Client: The target is a DNA mismatch repair protein from unclassified Caudoviricetes, possibly one domain of it, and the binder is a 76-residue minibinder.
Target sequence: MDIRSKVFETVENAVNNDKRYNEYFIIVRGDGFYYVVGKDAITLRLILDLNSCKDMVSFASDKLDEILSKIIRNGFRVAIIPIK
Starting binder sequence: MSPEARRLLPTAEDRARARVAREKGLRPAAVDVRFVDVEPSPDGDLIAYTFRFAVGFPERGRTIYEHVEIVLRVPR

Folding the sequences together gives this model.
């Protein structure tokens, strides 16, 4: 299963098993990278002033501090979950 | 960041960590405090420094980060 499918499935399973995930901006931790998908990806692209239309954003692990700070400044609570 | 805010930062961090650790029933060592920014503002004869943090803690196999503000007031 490719990385895109794994990340989408991870988020879908998390939300289906615990509806409190509807209250969080969800970041998925992979191997060396973090991923954001769906509506949260759209939101993150707006926060980062990116001009891509894709429903998935990835960033290297060393960018977490910068990106997390921007997400928090925009009023979100964040949940980081491991890829499954 | 001003020299005064830099000197106050460890105090603000300790308060943020202590607050979240107490609220979540965790040891302070389990709480991750990440500085976001600080904003000074006049407050009468004082300067109010509003420190903003992303404060992380474990919960049910995941890591949650929440916004925490700590205000420290010092003479102008």
């Amino acid at each position: 299963m490719d990385i895109r499918s794994k990340v989408f499935e991870t988020v879908e399973n998390a939300v289906n098993n615990d509806k409190r995930y509807n209250e969080y901006f969800i970041i998925v931790r992979g191997d060396g990278f973090y991923y954001v998908v769906g509506k949260d990806a759209i939101t993150l692209r707006l926060i980062l002033d990116l001009n891509s239309c894709k429903d998935m954003v990835s960033f290297a692990s060393d960018k977490l501090d910068e990106i997390l700070s921007k997400i928090i400044r925009n009023g979100f609570r964040v949940a980081i979950i491991p890829i499954k | 960041m001003s020299p005064e805010a830099r000197r106050l930062l460890p105090t603000a961090e300790d308060r943020a960590r202590a607050r979240v650790a107490r609220e979540k029933g965790l040891r302070p060592a389990a709480v991750d405090v990440r500085f976001v920014d600080v904003e000074p503002s006049p407050d009468g004869d004082l300067i109010a420094y509003t420190f903003r943090f992303a404060v992380g803690f474990p919960e049910r196999g995941r890591t949650i980060y929440e916004h925490v503000e700590i205000v420290l007031r010092v003479p102008r």
Every structure and binding outcome discussed here comes from a structure prediction model, not from a measurement.
First step: A54->K/I64->L, on the binder's strands 2 and 3. Is this variant predicted to bind the target worse?

Consultant: Yes, far worse by prediction. In the starting design, A54 rests against the target's I72, and I64 sits against the target's Y24 and A79. With both changes the model no longer places the binder confidently, so no new contacts can be read. A long, charged lysine probably suits the nonpolar I72 poorly, but I64->L came along with it. The starting design remains the incumbent.

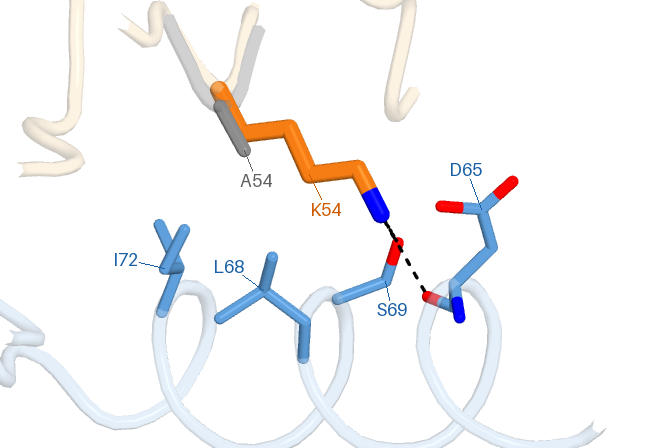
Close-up of A54->K, with the old side chain gray, the new one orange and the target's D65, L68, S69 and I72 blue. The close-ups each come from a single predicted structure, whose polar contacts are dashed; the discussion ignores those that don't recur across predictions.

Client: Next, D37->A/R60->W/R62->T/Y65->V, spread over strand 1, a loop and strand 3. What verdict would you give it for predicted binding?

Consultant: Unfavourable; predicted binding goes down sharply, and the incumbent stays. Before the step, binder D37 pairs with the target's R73. R60 lies against the target's R20, a like charge. R62 forms a salt bridge with D18, hydrogen-bonds to Y21 and packs against Y21 and I81. Y65 covers L68 and I80 and shares a backbone hydrogen bond with V78. The confident placement disappears. Two charged partners go at once, at 37 and 62, which may be the heart of it, though four changes can't be separated.

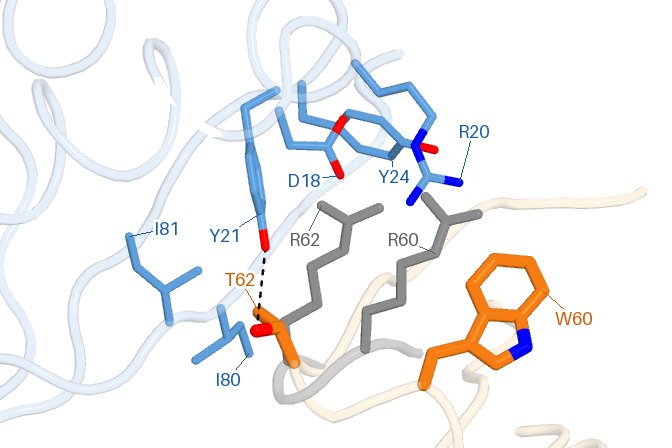
Close-up of R62->T and R60->W, with the target's D18, R20, Y21, Y24, I80 and I81.

Client: Take R34->M/R62->L/Y65->L/E66->A. Judge the variant: does predicted binding to the target drop?

Consultant: Yes, it drops a long way, and the incumbent holds. R34, on strand 1, had a salt bridge with the target's D65; E66, on strand 3, had one with R77. R62 and Y65 had the contacts just described. The pose is again too uncertain to read. Three charged side chains become nonpolar here, so lost charge pairing is a likely factor, but no single change can be blamed.

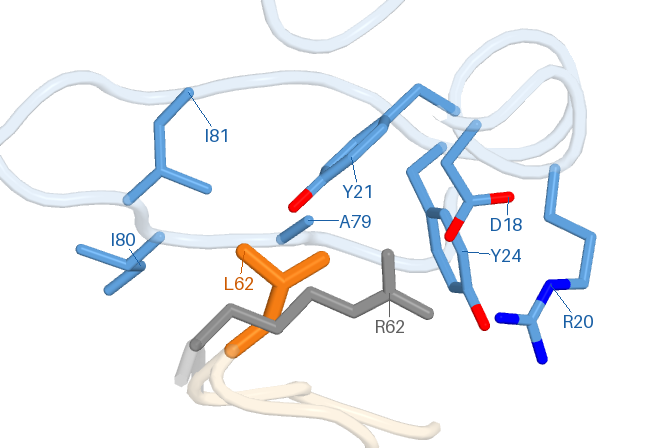
Close-up of R62->L, laid onto the earlier design's pose, with the target's D18, R20, Y21, Y24, A79, I80 and I81.

Client: Assume R62->K/T63->I were introduced, side by side on strand 3. Is binding to the target predicted to drop?

Consultant: No, it's predicted to stay about level, so the incumbent is kept. K62 still packs on the target's Y21 and I81 but loses the salt bridge with D18 and the hydrogen bond to Y21. I63 keeps the backbone-to-backbone hydrogen bond with I80 that T63 had. Lysine preserves the positive charge and much of the length of arginine, which may be why the pair is tolerated.

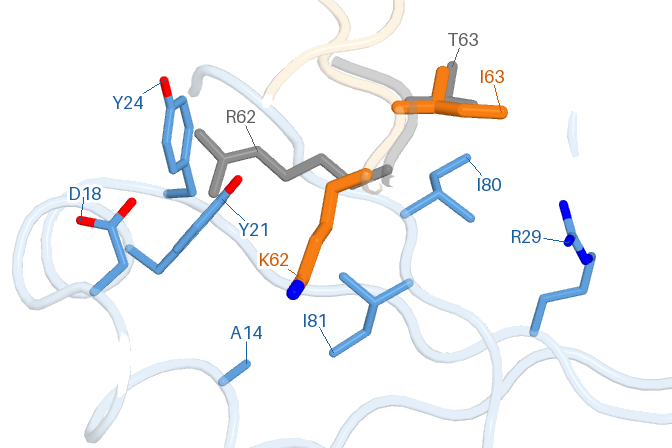
Close-up of R62->K and T63->I, with the target's A14, D18, Y21, Y24, R29, I80 and I81.

Client: Any predicted binding benefit from R60->G/E66->V?

Consultant: No benefit, no harm: predicted binding is about the same, and the incumbent stays. G60 has no steady contact with the target, so the like charge near R20 is gone. V66 makes only slight contact with I72 and R77, and the salt bridge E66 had with R77 is lost. Relief at one site may offset the loss at the other, though that is only an inference.

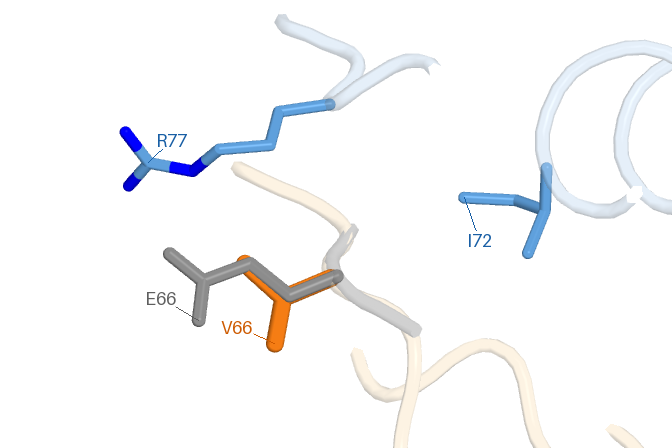
Close-up of E66->V, with the target's I72 and R77.

Client: Now G61->I/Y65->K, in the loop and on strand 3. Is this variant predicted to bind the target worse?

Consultant: Yes, far worse by prediction; the incumbent stands. G61 had only a light touch on the target's P82, while Y65 lay against L68 and I80. No dependable pose remains. Swapping an aromatic ring for a charged lysine beside two nonpolar residues is a plausible cause, but G61->I could also contribute.

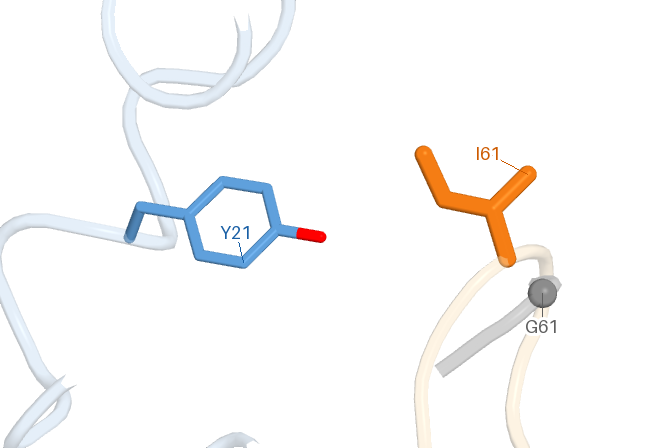
Close-up of G61->I, laid onto the earlier design's pose, with the target's Y21.

Client: Consider E66->Q/H67->G, neighbours on strand 3. What verdict would you give it for predicted binding?

Consultant: Favourable; predicted binding goes up by a large margin, and both changes carry forward in a new incumbent. The local contacts don't explain it. E66 had packed on the target's R77 and formed a salt bridge with it; Q66 only grazes I72 and R77. H67 had packed on I72, and G67 merely brushes it. The two changes can't be credited separately.

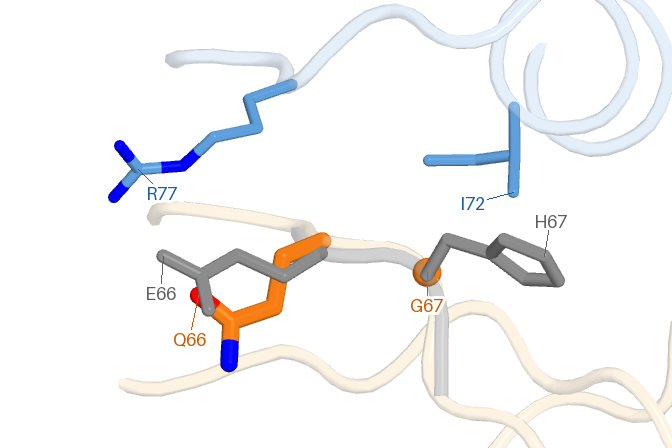
Close-up of E66->Q and H67->G, with the target's I72 and R77.

Client: On that incumbent, R34->F/V36->S, both on strand 1. Judge it: does predicted binding to the target drop?

Consultant: Yes, it drops heavily, so the incumbent is unchanged. R34 pairs with the target's D65. V36 now packs on S69 as well as R73, and its backbone hydrogen-bonds to R73. After the step the placement is no longer confident. Phenylalanine cannot supply the positive charge that D65 had as a partner, a likely part of the loss; V36->S may add to it.

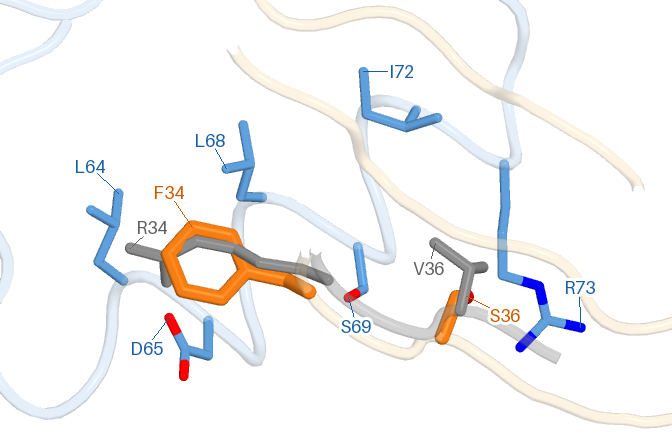
Close-up of R34->F and V36->S, with the target's L64, D65, L68, S69, I72 and R73.

Client: Assume D37->S/R62->L/T63->V/Y65->H were introduced. Is binding to the target predicted to drop?

Consultant: Yes, predicted to drop by a wide margin, and the incumbent remains. At stake are D37's salt bridge with the target's R73, R62's with D18, T63's backbone pairing with I80 and Y65's packing on L68 and I80. The model finds no reliable pose. S37 and L62 both give up a charge that had an opposite partner, which probably hurts, but the four changes arrive together.

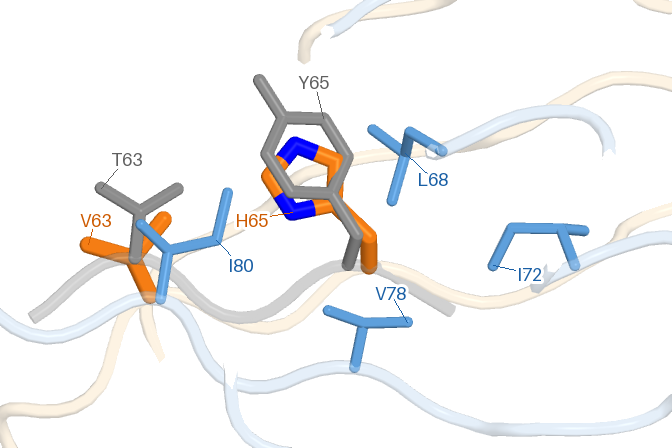
Close-up of Y65->H and T63->V, with the target's L68, I72, V78 and I80.

Client: Any predicted binding benefit from R52->D/R62->W, on strands 2 and 3?

Consultant: None. It's a serious liability by prediction, and the incumbent stays. R52 sits near the target's R73, like charge beside like, so an aspartate there looks reasonable on paper. Yet the confident pose is lost. W62 is large and aromatic but lacks the charge that R62 offered D18, which may outweigh any gain at 52. The step doesn't isolate either change.

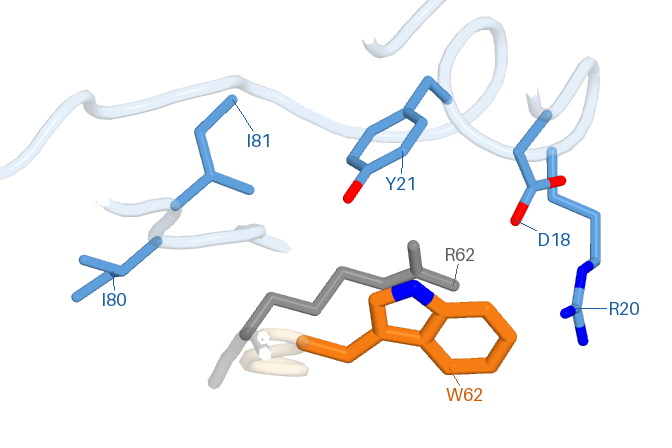
Close-up of R62->W, laid onto the earlier design's pose, with the target's D18, R20, Y21, I80 and I81.

Client: Next, V36->I/F53->G, on strands 1 and 2. Is this variant predicted to bind the target worse?

Consultant: Yes, far worse by prediction; the incumbent is retained. This time the pose is readable. I36 still packs on the target's S69 but loses both its packing on R73 and the backbone hydrogen bond there. G53 touches I72 only lightly, as F53 did. Elsewhere, A54 loses L68, R52 moves away from R73, and Q66 gains packing on R77. The extra bulk of isoleucine may disturb a close fit, though F53->G could be responsible instead.

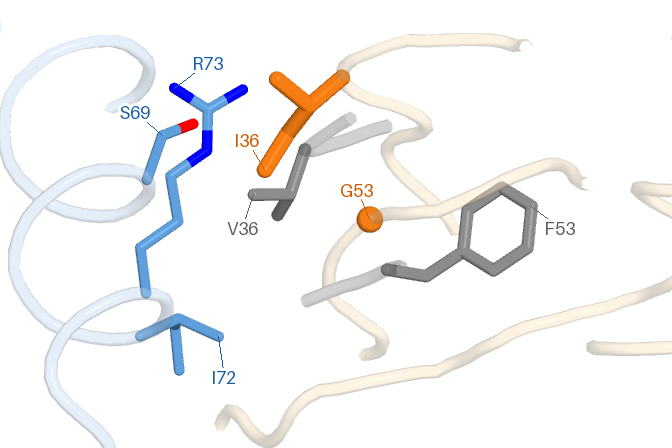
Close-up of V36->I and F53->G, with the target's S69, I72 and R73.

Client: Try F57->Y/R60->E, on strand 2 and in the loop. What verdict would you give it for predicted binding?

Consultant: Favourable; predicted binding goes up plainly, and both changes join the incumbent. Neither original residue had steady contact with the target in this incumbent. E60 now forms a salt bridge with R20, although it also sits near D18, a like charge. Y57 just reaches R77. The new opposite-charge pair is a reasonable explanation, but F57->Y may share the credit.

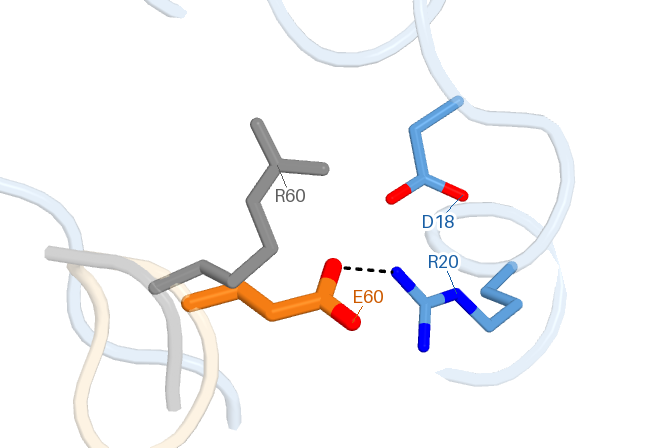
Close-up of R60->E, with the target's D18 and R20.

Client: Now E23->R/S41->R/E69->L/R73->Y, where R73 is the binder's own residue. Judge it: does predicted binding to the target drop?

Consultant: No, it climbs plainly by prediction, and all four changes carry forward. E23 is on helix 1, S41 on strand 1, and E69 and R73 on strand 3. None has steady contact with the target before or after, so interface contacts don't explain the gain. An effect on the binder's own fold is possible, but nothing here shows it.

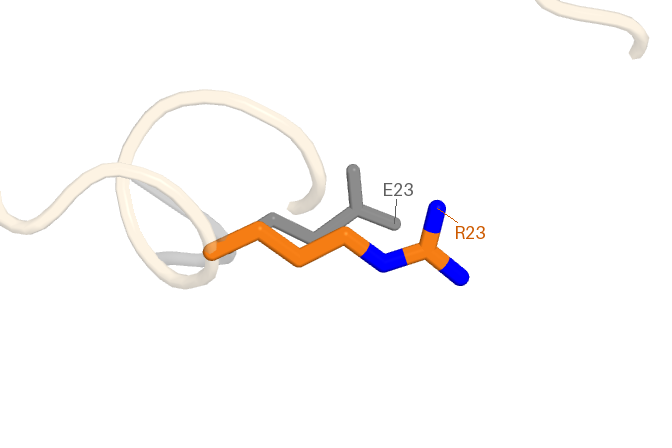
Close-up of E23->R, with no target residue close enough to be drawn.

Client: Assume V36->A/I64->L were introduced into that incumbent. Is binding to the target predicted to drop?

Consultant: Yes, predicted to drop severely, leaving the incumbent in place. A36 keeps the target's S69 but loses the packing and the backbone hydrogen bond at R73. L64 still packs on Y24 and A79, as I64 did. The visible loss is therefore at 36, where alanine's smaller side chain probably fills less space. A poorer fit at 64 can't be excluded.

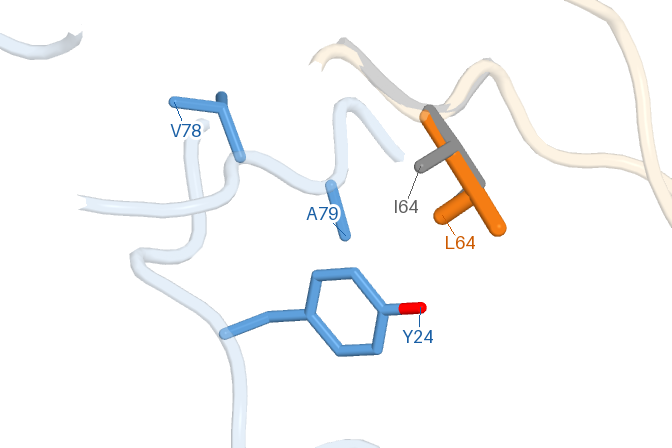
Close-up of I64->L, with the target's Y24, V78 and A79.

Client: Any predicted binding benefit from T63->E/I64->E?

Consultant: None. It's a large liability by prediction, and the incumbent stays. New polar contacts do appear: E63 forms a salt bridge with the target's R29 and keeps the backbone pairing with I80, while E64 bridges to R77 and hydrogen-bonds to Y24. But E64 loses A79, and R62 loses its hydrogen bond to Y21. Placing a charge where I64 made nonpolar contact likely costs more than the new pairs return.

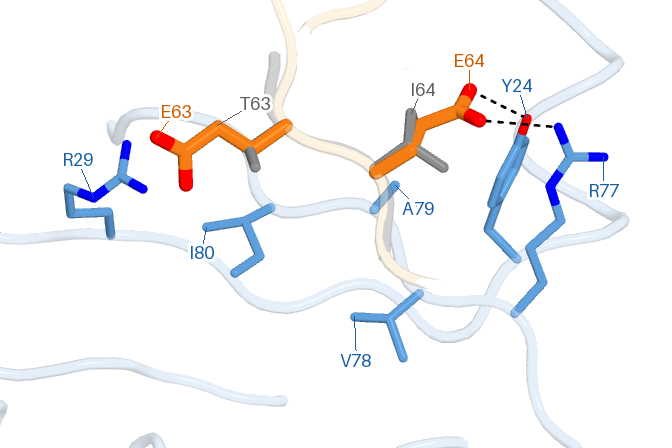
Close-up of I64->E and T63->E, with the target's Y24, R29, R77, V78, A79 and I80.

Client: Next, F35->H/V36->N, adjacent on strand 1. Is this variant predicted to bind the target worse?

Consultant: Yes, far worse by prediction, so the incumbent holds. N36 stays against the target's S69 but loses both contacts with R73. H35 drops the faint contact F35 had with S69, and A54 no longer packs on I72. Polar asparagine is probably a poor stand-in for valine's nonpolar packing, with F35->H a possible contributor.

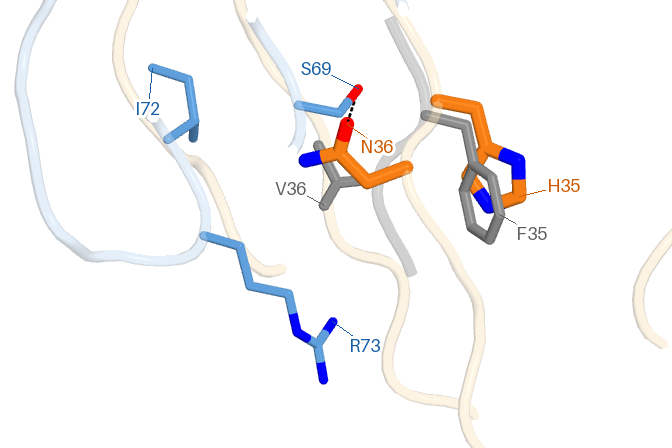
Close-up of V36->N and F35->H, with the target's S69, I72 and R73.

Client: Take R34->K/A54->L/E60->I/Y65->E. What verdict would you give it for predicted binding?

Consultant: Unfavourable; predicted binding goes down steeply, and the incumbent is unchanged. K34 keeps the positive charge that faced the target's D65, but I60 gives up the salt bridge with R20. A54 had packed on L68 and I72, and Y65 on L68 and I80. The pose can't be trusted after the step. A charged glutamate among those nonpolar neighbours is a likely problem, not a proven one.

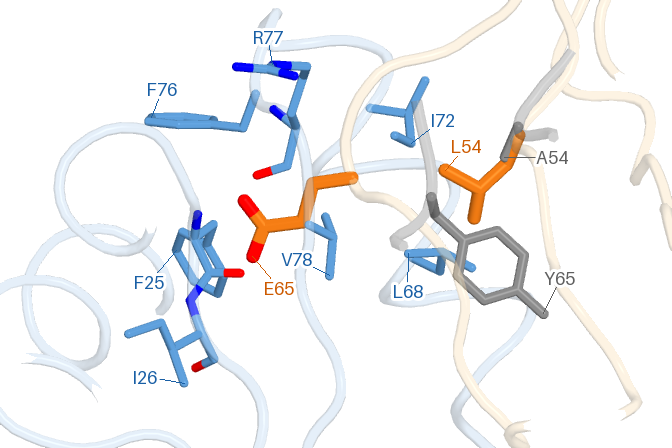
Close-up of Y65->E and A54->L, laid onto the earlier design's pose, with the target's F25, I26, L68, I72, F76, R77 and V78.

Client: Now A54->S/I64->F, on strands 2 and 3. Judge it: does predicted binding to the target drop?

Consultant: Yes, it drops far, and the incumbent stays. F64 keeps the target's Y24 and A79 and adds Y21; S54 keeps I72 but loses L68. R34 gains packing on L68. Against that, V36 loses its packing on R73 and R62 loses its salt bridge with D18. The larger phenylalanine may push its neighbours out of place, though A54->S is mixed in.

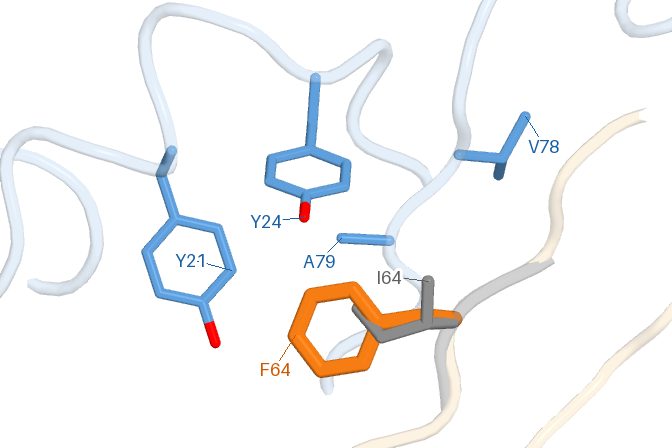
Close-up of I64->F, with the target's Y21, Y24, V78 and A79.

Client: Which design is the overall best, and what does this target want from a binder?

Consultant: The best is the incumbent formed by E23->R/S41->R/E69->L/R73->Y, which also carries E66->Q/H67->G and F57->Y/R60->E. It is predicted to bind far better than the start, with a confidently modelled interface.
Final binder sequence: MSPEARRLLPTAEDRARARVARRKGLRPAAVDVRFVDVEPRPDGDLIAYTFRFAVGYPEEGRTIYQGVLIVLYVPR

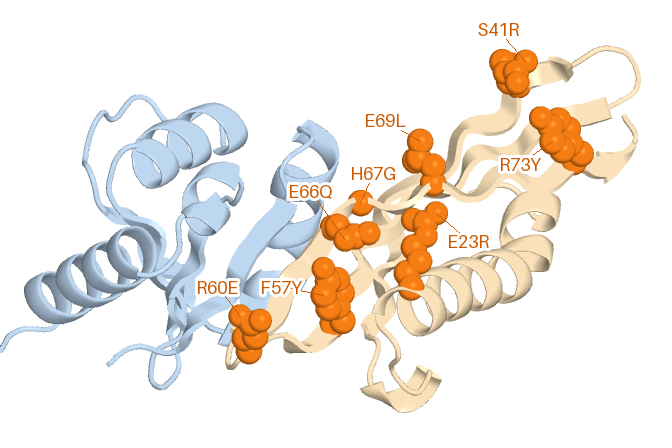
The whole final complex, with the target pale blue, the binder pale orange and the side chains that differ from the start as orange spheres.

Client: And the lessons?

Consultant: Every step combines changes, so these are leanings in the predictions, not isolated effects.

The predictions favor a nonpolar center with charged partners around it. At 65, keep tyrosine against the target's L68 and I80; every replacement tried falls in a losing set. At 64, keep isoleucine against Y24 and A79; leucine, phenylalanine and glutamate all appear in losing sets. At 36, valine suits S69 and R73, and larger, smaller and polar substitutes all accompany losses. At 54, small, nonpolar alanine fits beside L68 and I72.

For charge, keep R34 facing D65 and D37 facing R73. At 62, favor a positive, long side chain near D18 and Y21: arginine is kept, lysine is tolerated in its one trial, and threonine, leucine and tryptophan all sit in losing sets. At 60, glutamate facing R20 belongs to a winning pair.

Position 63 works mainly through its backbone, and isoleucine is tolerated there. Position 66 doesn't seem to need its original salt bridge. Avoid charge at 64 and 65, and don't judge a change by its new contacts alone: some losing variants gain them, and some winning changes never touch the target.